# Designing an antibody against a Sulfurimonas response regulator

The target, a response regulator from Sulfurimonas sp. or one domain of it: MDNGKTKNINELIKKAKNISILYAEDEKLLRERTASFFKKIFADVDVAVDGREALDKYMINKYDIVITDIEMPNMDGLELINNIRKLNKEQEIIINSAYTETEFRSEANKYNVTKYIRKPIEINEIIKILGEYIDKINLLSKKDNGR

The starting Fv (H: heavy, L: light, each numbered sequentially; target residues unprefixed): VH: EVKLHQSGAELVNPGASVKISCKAPGYIFTISTLEWVKQRPGHGLEWIGEIFAKRGTTNYNEKFKDKATFTADTSSNTAYMQLSSLTSDDSAVYYCAKSPYSYWGQGTTVTVSS VL: DIELTQSPSSMYASLGERVTITCKASQDVSNHINWFQQKPGKSPKTLIYHTDLLEDGVPSRFSGSGSGQDYSLIISSLEFEDMGIYYCLQSYSKPQTFGGGTKLELK

Structure prediction before any mutation:
């Protein structure tokens, strides 16, 4: 009997197999643990150690969702987001930060960031992100098909 | 508009040390990697190295590893470069810049008297 | 260390001309080339990040291109305020290194 969270989770995970993630995090242990978790859910997960590596990968590949820290060496997350917005104004971007820092959030809002999530990312947040993204794709698909 | 502010010009004796400061607005400082660059006539621009302010982690150009020392003071939002054992070859304009060079300081002229 | 060779070292151009400045790296730098403009007595001003990303507030007559070892800065129609010295920088490999500069003068 499929009447709740279990069926919806299974359907979401099945659709997640077509979703690609770019994940930028400079702290090695957190990056590796979170990336391992994402790889169990998403089809393609690329990681980056800073905003510089993230931008390099972004310019070569296409990603459904970009998840980035702010405080990273070489190129911080705000500079990364600014550069992504020069390339794609519609890109789904999620900031994942250890703090709720009003100054960073206000600055990030200038770039039309999708969501701001505290570290560490929990399973409930992943399910919510995936559900919201799938709903967005379904809306765009209806628009394209005239349905 | 974001600006990096460097300390003023220095006239120093050979063999002395000098400490150059680079101040940024608070939240910009804490998320920044700061680049240090040397400019001399006839030698162009040279990368000295960088410091990630949040963690104090540094990368030095091998050429400058025994010349320059970087520090950061998050309470004052100021990065520092100390140049030691000064010679006439150290006479230059020194810049700080926010990686990836989106903002530059105004430069600090160091003159080592002979 | 990666060596950057800029060409030409100096040039003269007329207002409205298309100007091209080149930067050749001793090895592949994977599009990690920045371009700067410097006026006498002033700090460098960043024009282009990552080969072709125009910095905020930089006029659209500036553009960049290239890949691998070969990169260019292009001014589509030269204006008087474009006079100065232009530098490239590679940030692919540390130590980061600068080109020798190109002095651009009005004809």
């Amino acid at each position: 009997m499929d009447n709740g969270k279990t069926k919806n989770i299974n359907e979401l995970i099945k659709k997640a197999k077509n979703i690609s993630i770019l994940y930028a995090e400079d702290e090695k242990l957190l990056r590796e643990r979170t990336a391992s978790f994402f790889k169990k859910i998403f089809a393609d997960v690329d990681v980056a150690v800073d905003g510089r590596e993230a931008l390099d990968k972004y310019m070569i590949n296409k990603y459904d969702i970009v998840i980035t820290d702010i405080e990273m060496p070489n190129m911080d997350g705000l500079e990364l987001i600014n550069n992504i917005r020069k390339l794609n104004k519609e890109q789904e971007i999620i900031i994942n930060s250890a703090y709720t820092e009003t100054e960073f959030r206000s600055e990030a809002n200038k770039y039309n960031v999708t969501k701001y999530i505290r570290k560490p990312i929990e399973i409930n947040e992943i399910i919510k992100i995936l559900g919201e993204y799938i709903d967005k794709i379904n809306l765009l698909s209806k628009k394209d098909n005239g349905r | 508009e974001v600006k990096l502010h460097q300390s003023g010009a220095e006239l120093v004796n050979p063999g002395a040390s000098v400490k150059i400061s680079c101040k940024a607005p608070g939240y910009i400082f804490t998320i920044s990697t700061l680049e240090w660059v040397k400019q001399r006539p006839g030698h162009g621009l040279e990368w000295i190295g960088e410091i990630f302010a949040k963690r104090g982690t540094t990368n030095y150009n091998e050429k400058f590893k025994d010349k320059a020392t970087f520090t950061a003071d998050t309470s004052s939002n100021t990065a520092y470069m100390q140049l030691s054992s000064l010679t006439s070859d150290d006479s230059a304009v020194y810049y700080c810049a926010k990686s990836p060079y989106s903002y530059w300081g105004q430069g600090t002229t160091v003159t080592v008297s002979s | 260390d990666i060596e950057l060779t800029q060409s030409p070292s100096s040039m003269y151009a007329s207002l409205g001309e298309r100007v091209t400045i080149t930067c050749k790296a001793s090895q592949d730098v994977s599009n990690h080339i920045n371009w700067f403009q410097q006026k006498p007595g002033k700090s460098p001003k960043t024009l282009i990040y990552h080969t072709d990303l125009l910095e905020d507030g930089v006029p659209s007559r500036f553009s960049g291109s290239g890949s691998g070892q070969d990169y260019s800065l292009i001014i589509s129609s030269l204006e008087f305020e474009d006079m100065g010295i232009y530098y490239c920088l590679q940030s692919y490999s540390k130590p980061q290194t600068f080109g020798g500069g190109t002095k651009l003068e009005l004809k």

Nothing here was measured: all structures and binding effects are computational predictions.

## CDR-L2 and the other loops

What happens to affinity with lysine in place of H:Thr30, proline in place of H:Lys54, isoleucine in place of L:Leu53 and aspartate in place of L:Tyr92? In the starting design, the reference for now, these respectively graze Phe104, form a salt bridge with Glu71, pack against Asn83 and Leu87, and brush Arg52.

Result: Predicted affinity increases, and this design becomes the reference. H:Lys30 lies against Tyr99, H:Pro54 against Glu71 and L:Ile53 against Met59, while L:Asp92 only skims Arg52. L:Asp56 gains a salt bridge to Lys86. The new packing may help, but no single replacement can be credited.

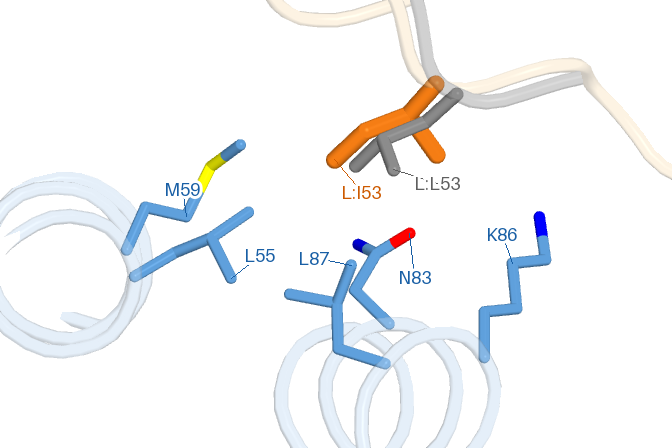
Isoleucine in place of L:Leu53 near Met59, Asn83 and Leu87, with the old side chain gray, the new orange and the target blue. The close-ups each come from a single predicted structure, whose polar contacts are dashed; only those that persist from model to model count as bonds in the text.

Can you order proline in place of H:Ser99, tyrosine in place of L:Asp56 and glycine in place of L:Asp92 without losing binding? The serine hydrogen-bonds to Asn74's backbone, L:Asp56 pairs with Lys86, and L:Asp92 skims Arg52.

Result: No, predicted binding drops sharply, and no reliable complex emerges. Losing the Lys86 pairing or straining CDR-H3 with proline could be responsible.

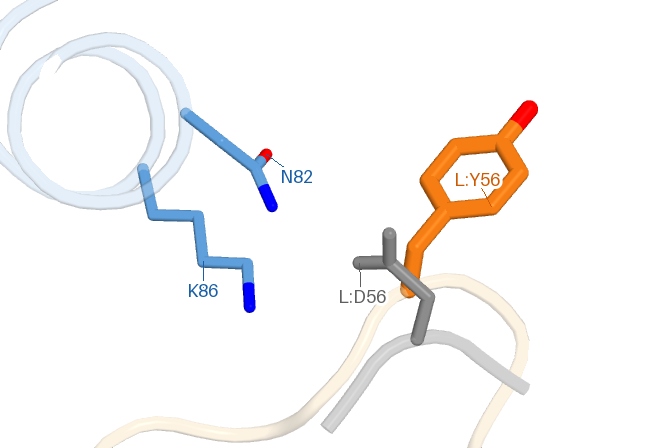
Tyrosine in place of L:Asp56, beside Asn82 and Lys86.

Is alanine in place of L:Glu55, which only brushes Lys86, an upgrade?

Result: No, it is a predicted sideways move, so the reference stays. Alanine is similarly peripheral, and packing lost elsewhere against Tyr99 and Met75 carries no evident cost.

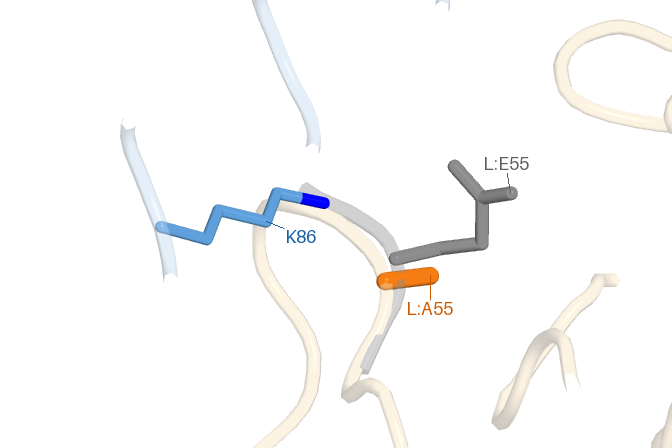
Alanine in place of L:Glu55, near Lys86.

Is binding diminished by serine in place of H:Pro100, tyrosine in place of L:His32, phenylalanine in place of L:Asp52 and leucine in place of L:Ile53? The proline rests on Glu79, and the histidine contacts Arg52 and hydrogen-bonds to Asp56. L:Asp52 grazes Met59, where L:Ile53 packs.

Result: Yes, predicted binding is greatly diminished, with no dependable docking. Larger rings may crowd the target, or serine may loosen CDR-H3.

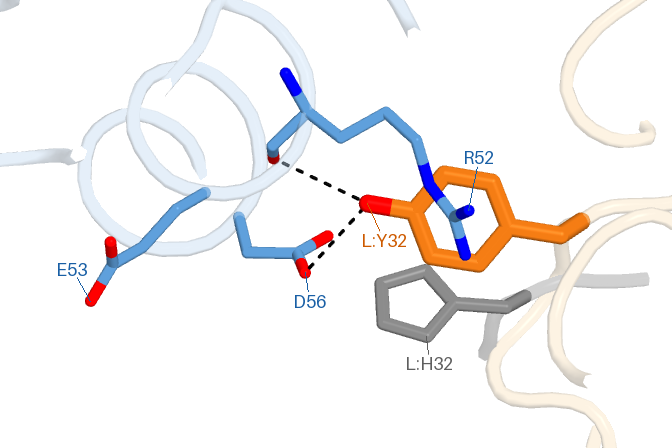
Tyrosine in place of L:His32, near Arg52, Glu53 and Asp56.

How does affinity respond to valine in place of L:Asp52, at the edge of Met59?

Result: Predicted affinity increases, giving a new reference. Valine also just grazes Met59, while H:Pro100 gains packing on Met75 and H:Lys30 loses it on Tyr99. A small nonpolar group may suit methionine's surroundings better than a charge, though the contacts offer little explanation.

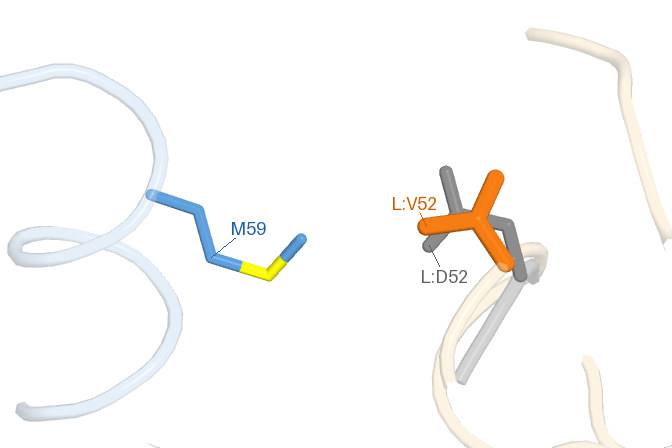
Valine in place of L:Asp52, near Met59.

## CDR-H2 and CDR-L3

Is binding safe if you order proline in place of H:Ala53, lysine in place of H:Arg55 and glutamate in place of L:Asp92? The alanine has no lasting target contact, and the arginine pairs with Asp26, Glu27 and Glu71. L:Asp92 now holds Arg52 through a salt bridge and a backbone hydrogen bond.

Result: Yes, binding is predicted to improve, and this becomes the reference. H:Pro53 stays clear of the target, H:Lys55 keeps only Asp26, and L:Glu92 retains both links. CDR-H1 gains contacts with Asp76, Glu103 and Phe104, perhaps because proline steadies the adjacent loop, though its role is not isolated.

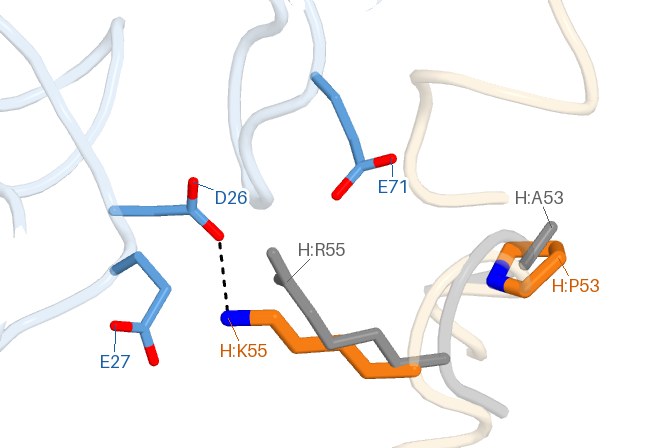
Lysine in place of H:Arg55 and proline in place of H:Ala53, with Asp26, Glu27 and Glu71.

Would asparagine in place of L:Glu92, a partner of Arg52, be an upgrade?

Result: No, the prediction is about level, and glutamate stays. Asparagine gives up both the salt bridge and the hydrogen bond, suggesting that they contribute little.

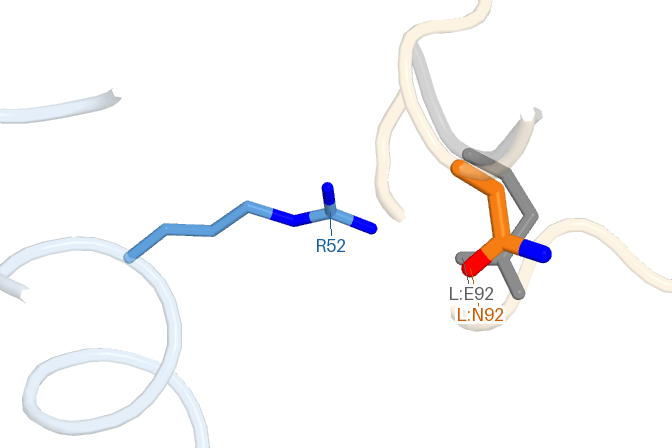
Asparagine in place of L:Glu92, near Arg52.

## The heavy-chain loops and their surroundings

Is binding diminished by leucine in place of H:Tyr27, methionine in place of H:Lys30, leucine in place of H:Ile31 and histidine in place of H:Phe52? The tyrosine covers Glu103, Phe104 and Glu107, and the lysine covers Tyr99 and Phe104. The isoleucine nestles among Ile70, Glu71, Asp76, Leu78, Tyr99 and Phe104, while the phenylalanine spans Glu71, Met72 and Pro73.

Result: Yes, predicted binding falls steeply. H:Leu27 loses Glu103, H:Met30 loses Phe104, H:Leu31 loses Glu71 and Tyr99, and H:His52 keeps only Pro73. This largely hydrophobic patch seems to need the right shape as well as nonpolar chemistry.

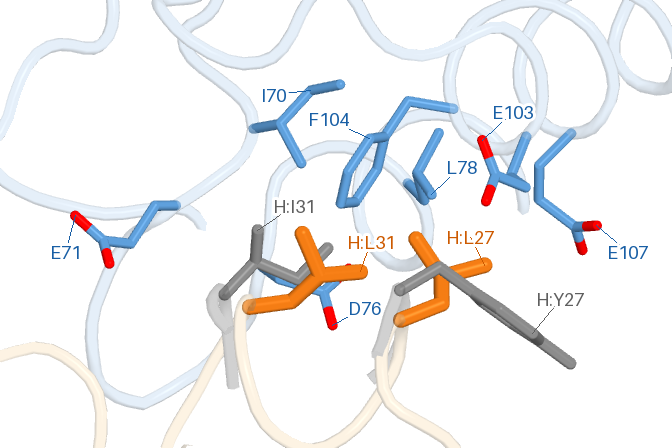
Leucine in place of both H:Ile31 and H:Tyr27, with Ile70, Leu78, Phe104 and Glu107.

What is the effect on affinity of arginine in place of H:Lys55, tyrosine in place of H:Ser99 and glutamine in place of L:Leu54? These currently pair with Asp26, hydrogen-bond to Asn74's backbone, and bond through the main chain to Lys86, respectively.

Result: No discernible effect is predicted, and the reference stands. Arginine adds salt bridges to Glu27 and Glu71, tyrosine trades the hydrogen bond for packing on Asn74 and Met75, and glutamine keeps the main-chain bond. Competition from water may limit what the extra salt bridges are worth.

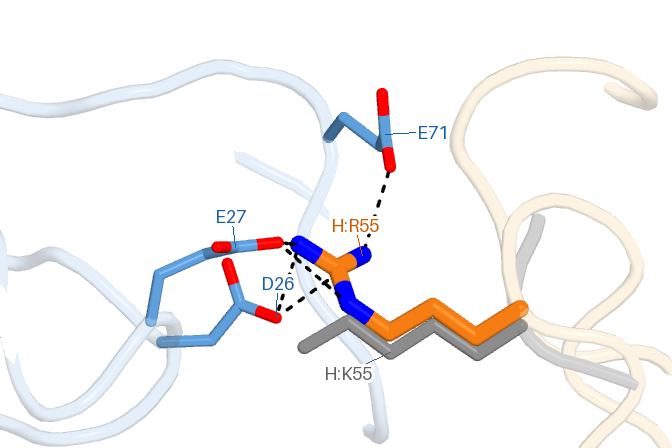
Arginine in place of H:Lys55, with Asp26, Glu27 and Glu71.

Could you order glutamate in place of H:Ile31, arginine in place of H:Ser99, glycine in place of H:Pro100 and aspartate in place of L:Ser91 and keep binding? The isoleucine fills the pocket by Leu78, the CDR-H3 pair meets Asn74 and Glu79, and L:Ser91's backbone bonds to Arg52.

Result: No, binding is expected to drop heavily, and the model finds no convincing placement. Burying glutamate among hydrophobic residues and beside Asp76 is one plausible cause.

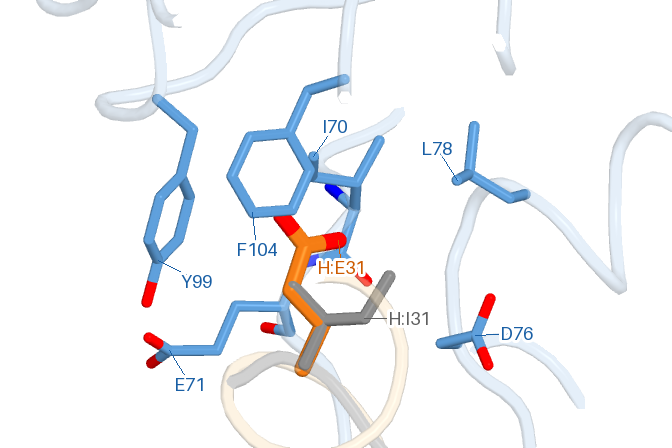
Glutamate in place of H:Ile31, laid onto the earlier design's pose among Ile70, Asp76, Leu78 and Phe104.

## The light-chain contacts and the adjoining heavy chain

Is glutamate in place of L:Ser93, which makes no consistent target contact, an upgrade?

Result: No, it is sideways in the prediction and is not kept. Glutamate finds no partner either, which probably explains the indifference.

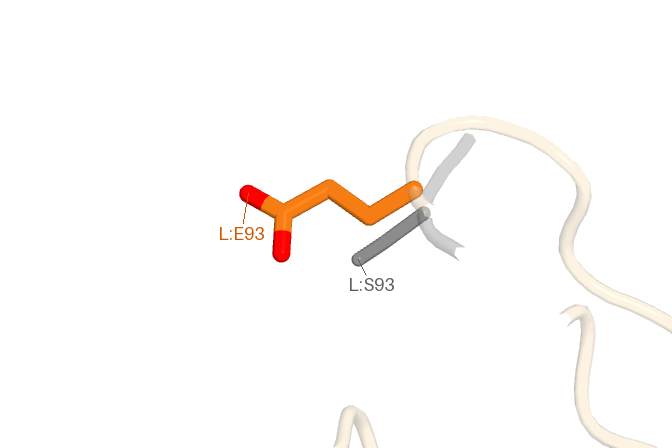
Glutamate in place of L:Ser93, with no target residue close enough to draw.

Does binding diminish with tyrosine in place of H:Phe52, arginine in place of H:Pro100 and tyrosine in place of L:His50? The phenylalanine covers Glu71 through Pro73, the proline meets Glu79, and the histidine bonds to Asp56 while packing against Met59.

Result: Yes, predicted binding is much weaker, with no trustworthy arrangement of the complex. All three side chains grow, so crowding is a reasonable guess.

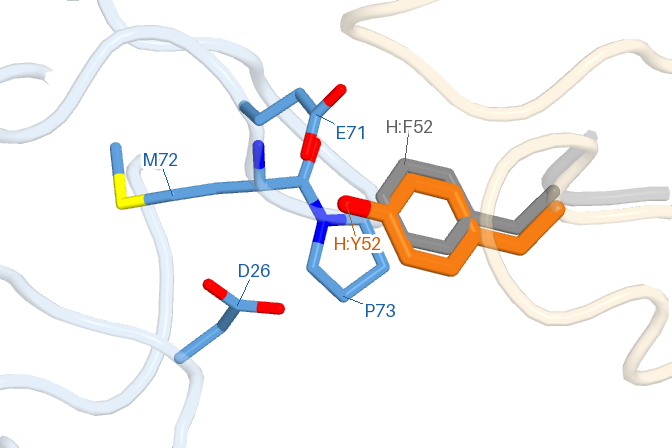
Tyrosine in place of H:Phe52, near Asp26, Glu71, Met72 and Pro73.

How does affinity change with alanine in place of H:Ser32, valine in place of H:Ser99, asparagine in place of L:Tyr49 and proline in place of L:Asp56? The serines hydrogen-bond to Asp76 and Asn74, respectively. The framework tyrosine brushes Asn83, and L:Asp56 engages Asn82 and Lys86.

Result: Predicted affinity decreases greatly. Alanine merely grazes Asp76, while valine and proline only pack against Asn74 and Lys86. L:Asn49 gains a hydrogen bond to Asn83, apparently too little to offset the combined loss of polar links.

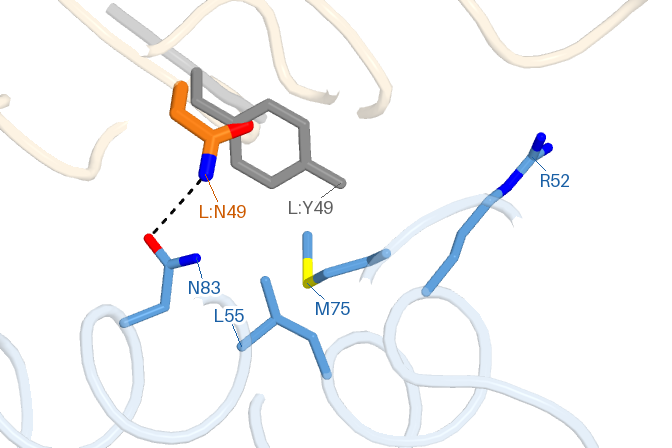
Asparagine in place of L:Tyr49, near Leu55, Met75 and Asn83.

Can you order arginine in place of H:Pro100, asparagine in place of L:Asp56 and tyrosine in place of L:Ser91 without worrying about binding? The current residues contact Glu79, Asn82 with Lys86, and Arg52, respectively.

Result: No, a large drop is predicted, and the binding geometry is uncertain. Arginine might seem a match for Glu79, but two bulky additions may not fit, and asparagine lacks the charge to pair with Lys86.

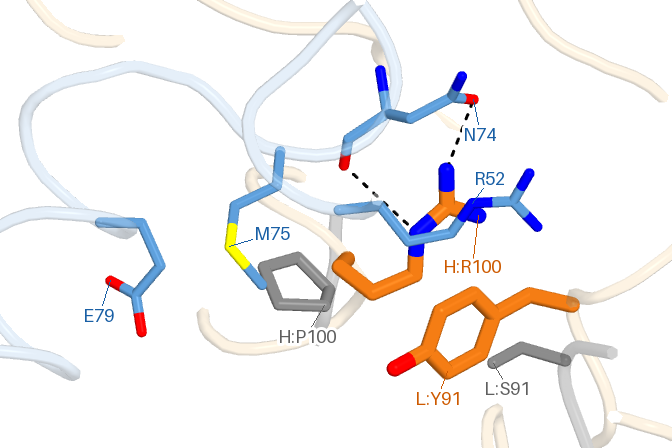
Arginine in place of H:Pro100 and tyrosine in place of L:Ser91, with Arg52, Asn74, Met75 and Glu79.

Would lysine in place of L:Asn31, which has no steady hold on the target, be an upgrade?

Result: No, predicted binding is about the same, and the reference remains. Lysine likewise makes no lasting contact, so its charge presumably goes unused.

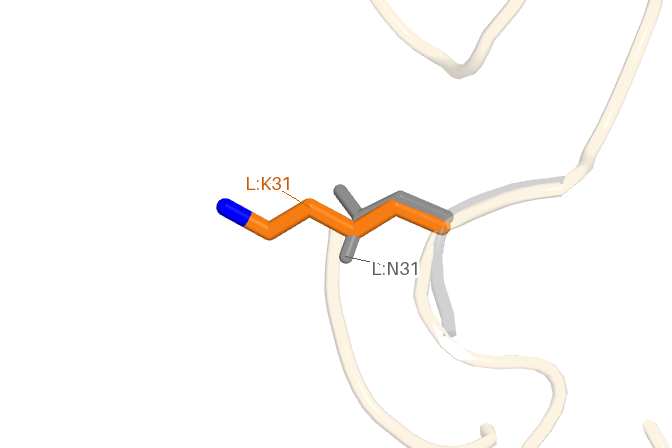
Lysine in place of L:Asn31, with no target residue near enough to show.

Is binding diminished by asparagine in place of H:Lys30, aspartate in place of H:Ile31, glycine in place of L:Tyr49 and glutamine in place of L:Ser91? The heavy-chain pair packs around Tyr99 and Phe104, the tyrosine skims Asn83, and the serine's backbone bonds to Arg52.

Result: Yes, severely, according to the prediction. H:Asn30 only grazes Glu71, L:Gly49 loses touch, and L:Gln91 keeps the backbone bond. H:Asp31 retains a backbone bond to Met72 but abandons the hydrophobic contacts and sits beside Asp76. Lost packing and charge repulsion probably both contribute.

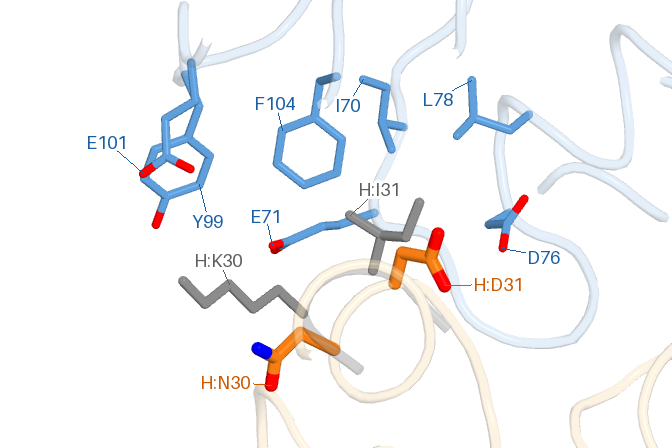
Aspartate in place of H:Ile31 and asparagine in place of H:Lys30, with Asp76, Leu78, Tyr99 and Phe104.

What happens to affinity with asparagine in place of H:Pro54, aspartate in place of L:His32 and glutamine in place of L:Ser91? The proline packs against Glu71, the histidine hydrogen-bonds to Arg52 and Asp56, and the serine bonds to Arg52.

Result: Predicted affinity decreases. H:Asn54 hydrogen-bonds to Glu71, but L:Gln91 hardly reaches Arg52 and L:Asp32 loses both of histidine's bonds. L:Asp32 and L:Glu92 now lie near the target's Asp56, which likely repels them.

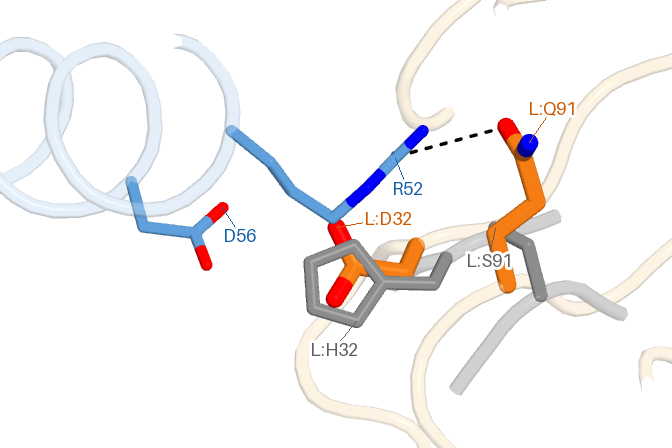
Aspartate in place of L:His32 and glutamine in place of L:Ser91, with Arg52 and Asp56.

## The whole interface

The best design carries H:Lys30, H:Pro53, H:Pro54, H:Lys55, L:Val52, L:Ile53 and L:Glu92. It is predicted to bind far better than the start, with a confidently modelled interface.

Its sequence: VH: EVKLHQSGAELVNPGASVKISCKAPGYIFKISTLEWVKQRPGHGLEWIGEIFPPKGTTNYNEKFKDKATFTADTSSNTAYMQLSSLTSDDSAVYYCAKSPYSYWGQGTTVTVSS VL: DIELTQSPSSMYASLGERVTITCKASQDVSNHINWFQQKPGKSPKTLIYHTVILEDGVPSRFSGSGSGQDYSLIISSLEFEDMGIYYCLQSESKPQTFGGGTKLELK

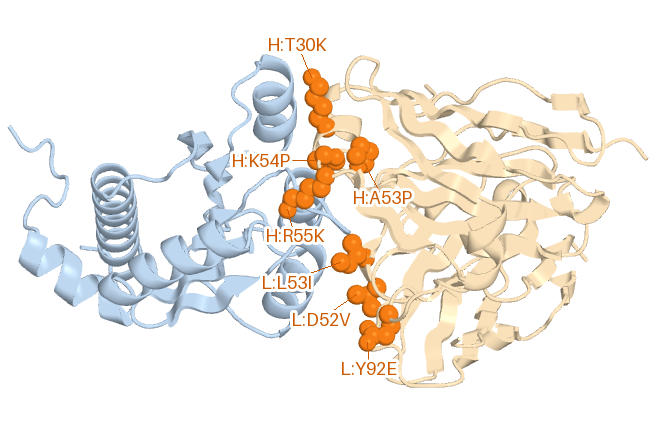
The final complex, with the target pale blue, the binder pale orange and side chains that differ from the start as orange spheres.

On the heavy chain, the predictions favor a branched hydrophobic H:Ile31 against Ile70, Leu78 and Phe104, flanked by H:Tyr27 and H:Lys30, with aromatic H:Phe52 over Met72 and Pro73. They favor a hydroxyl at H:Ser32 for Asp76 and a positive charge at H:55 for Asp26. H:Lys98, never varied, pairs with Asp76 and Glu79. Every design replacing compact H:Pro100 lost its reliable pose, although each carried other replacements too.

On the light chain, they favor L:His32 and L:His50 hydrogen-bonding to Asp56, modest nonpolar residues at L:52 and L:53 by Met59, an acidic L:Asp56 facing Lys86, and a small L:Ser91 by Arg52. L:31, L:55, L:92 and L:93 each tolerate the single replacement tested.

With the caution that the losses all come from combined replacements, the predictions argue against acids at H:31 or L:32, extra bulk at H:100 or L:91, and stripping several polar links at once. Extra salt bridges alone are no assurance of better predicted binding.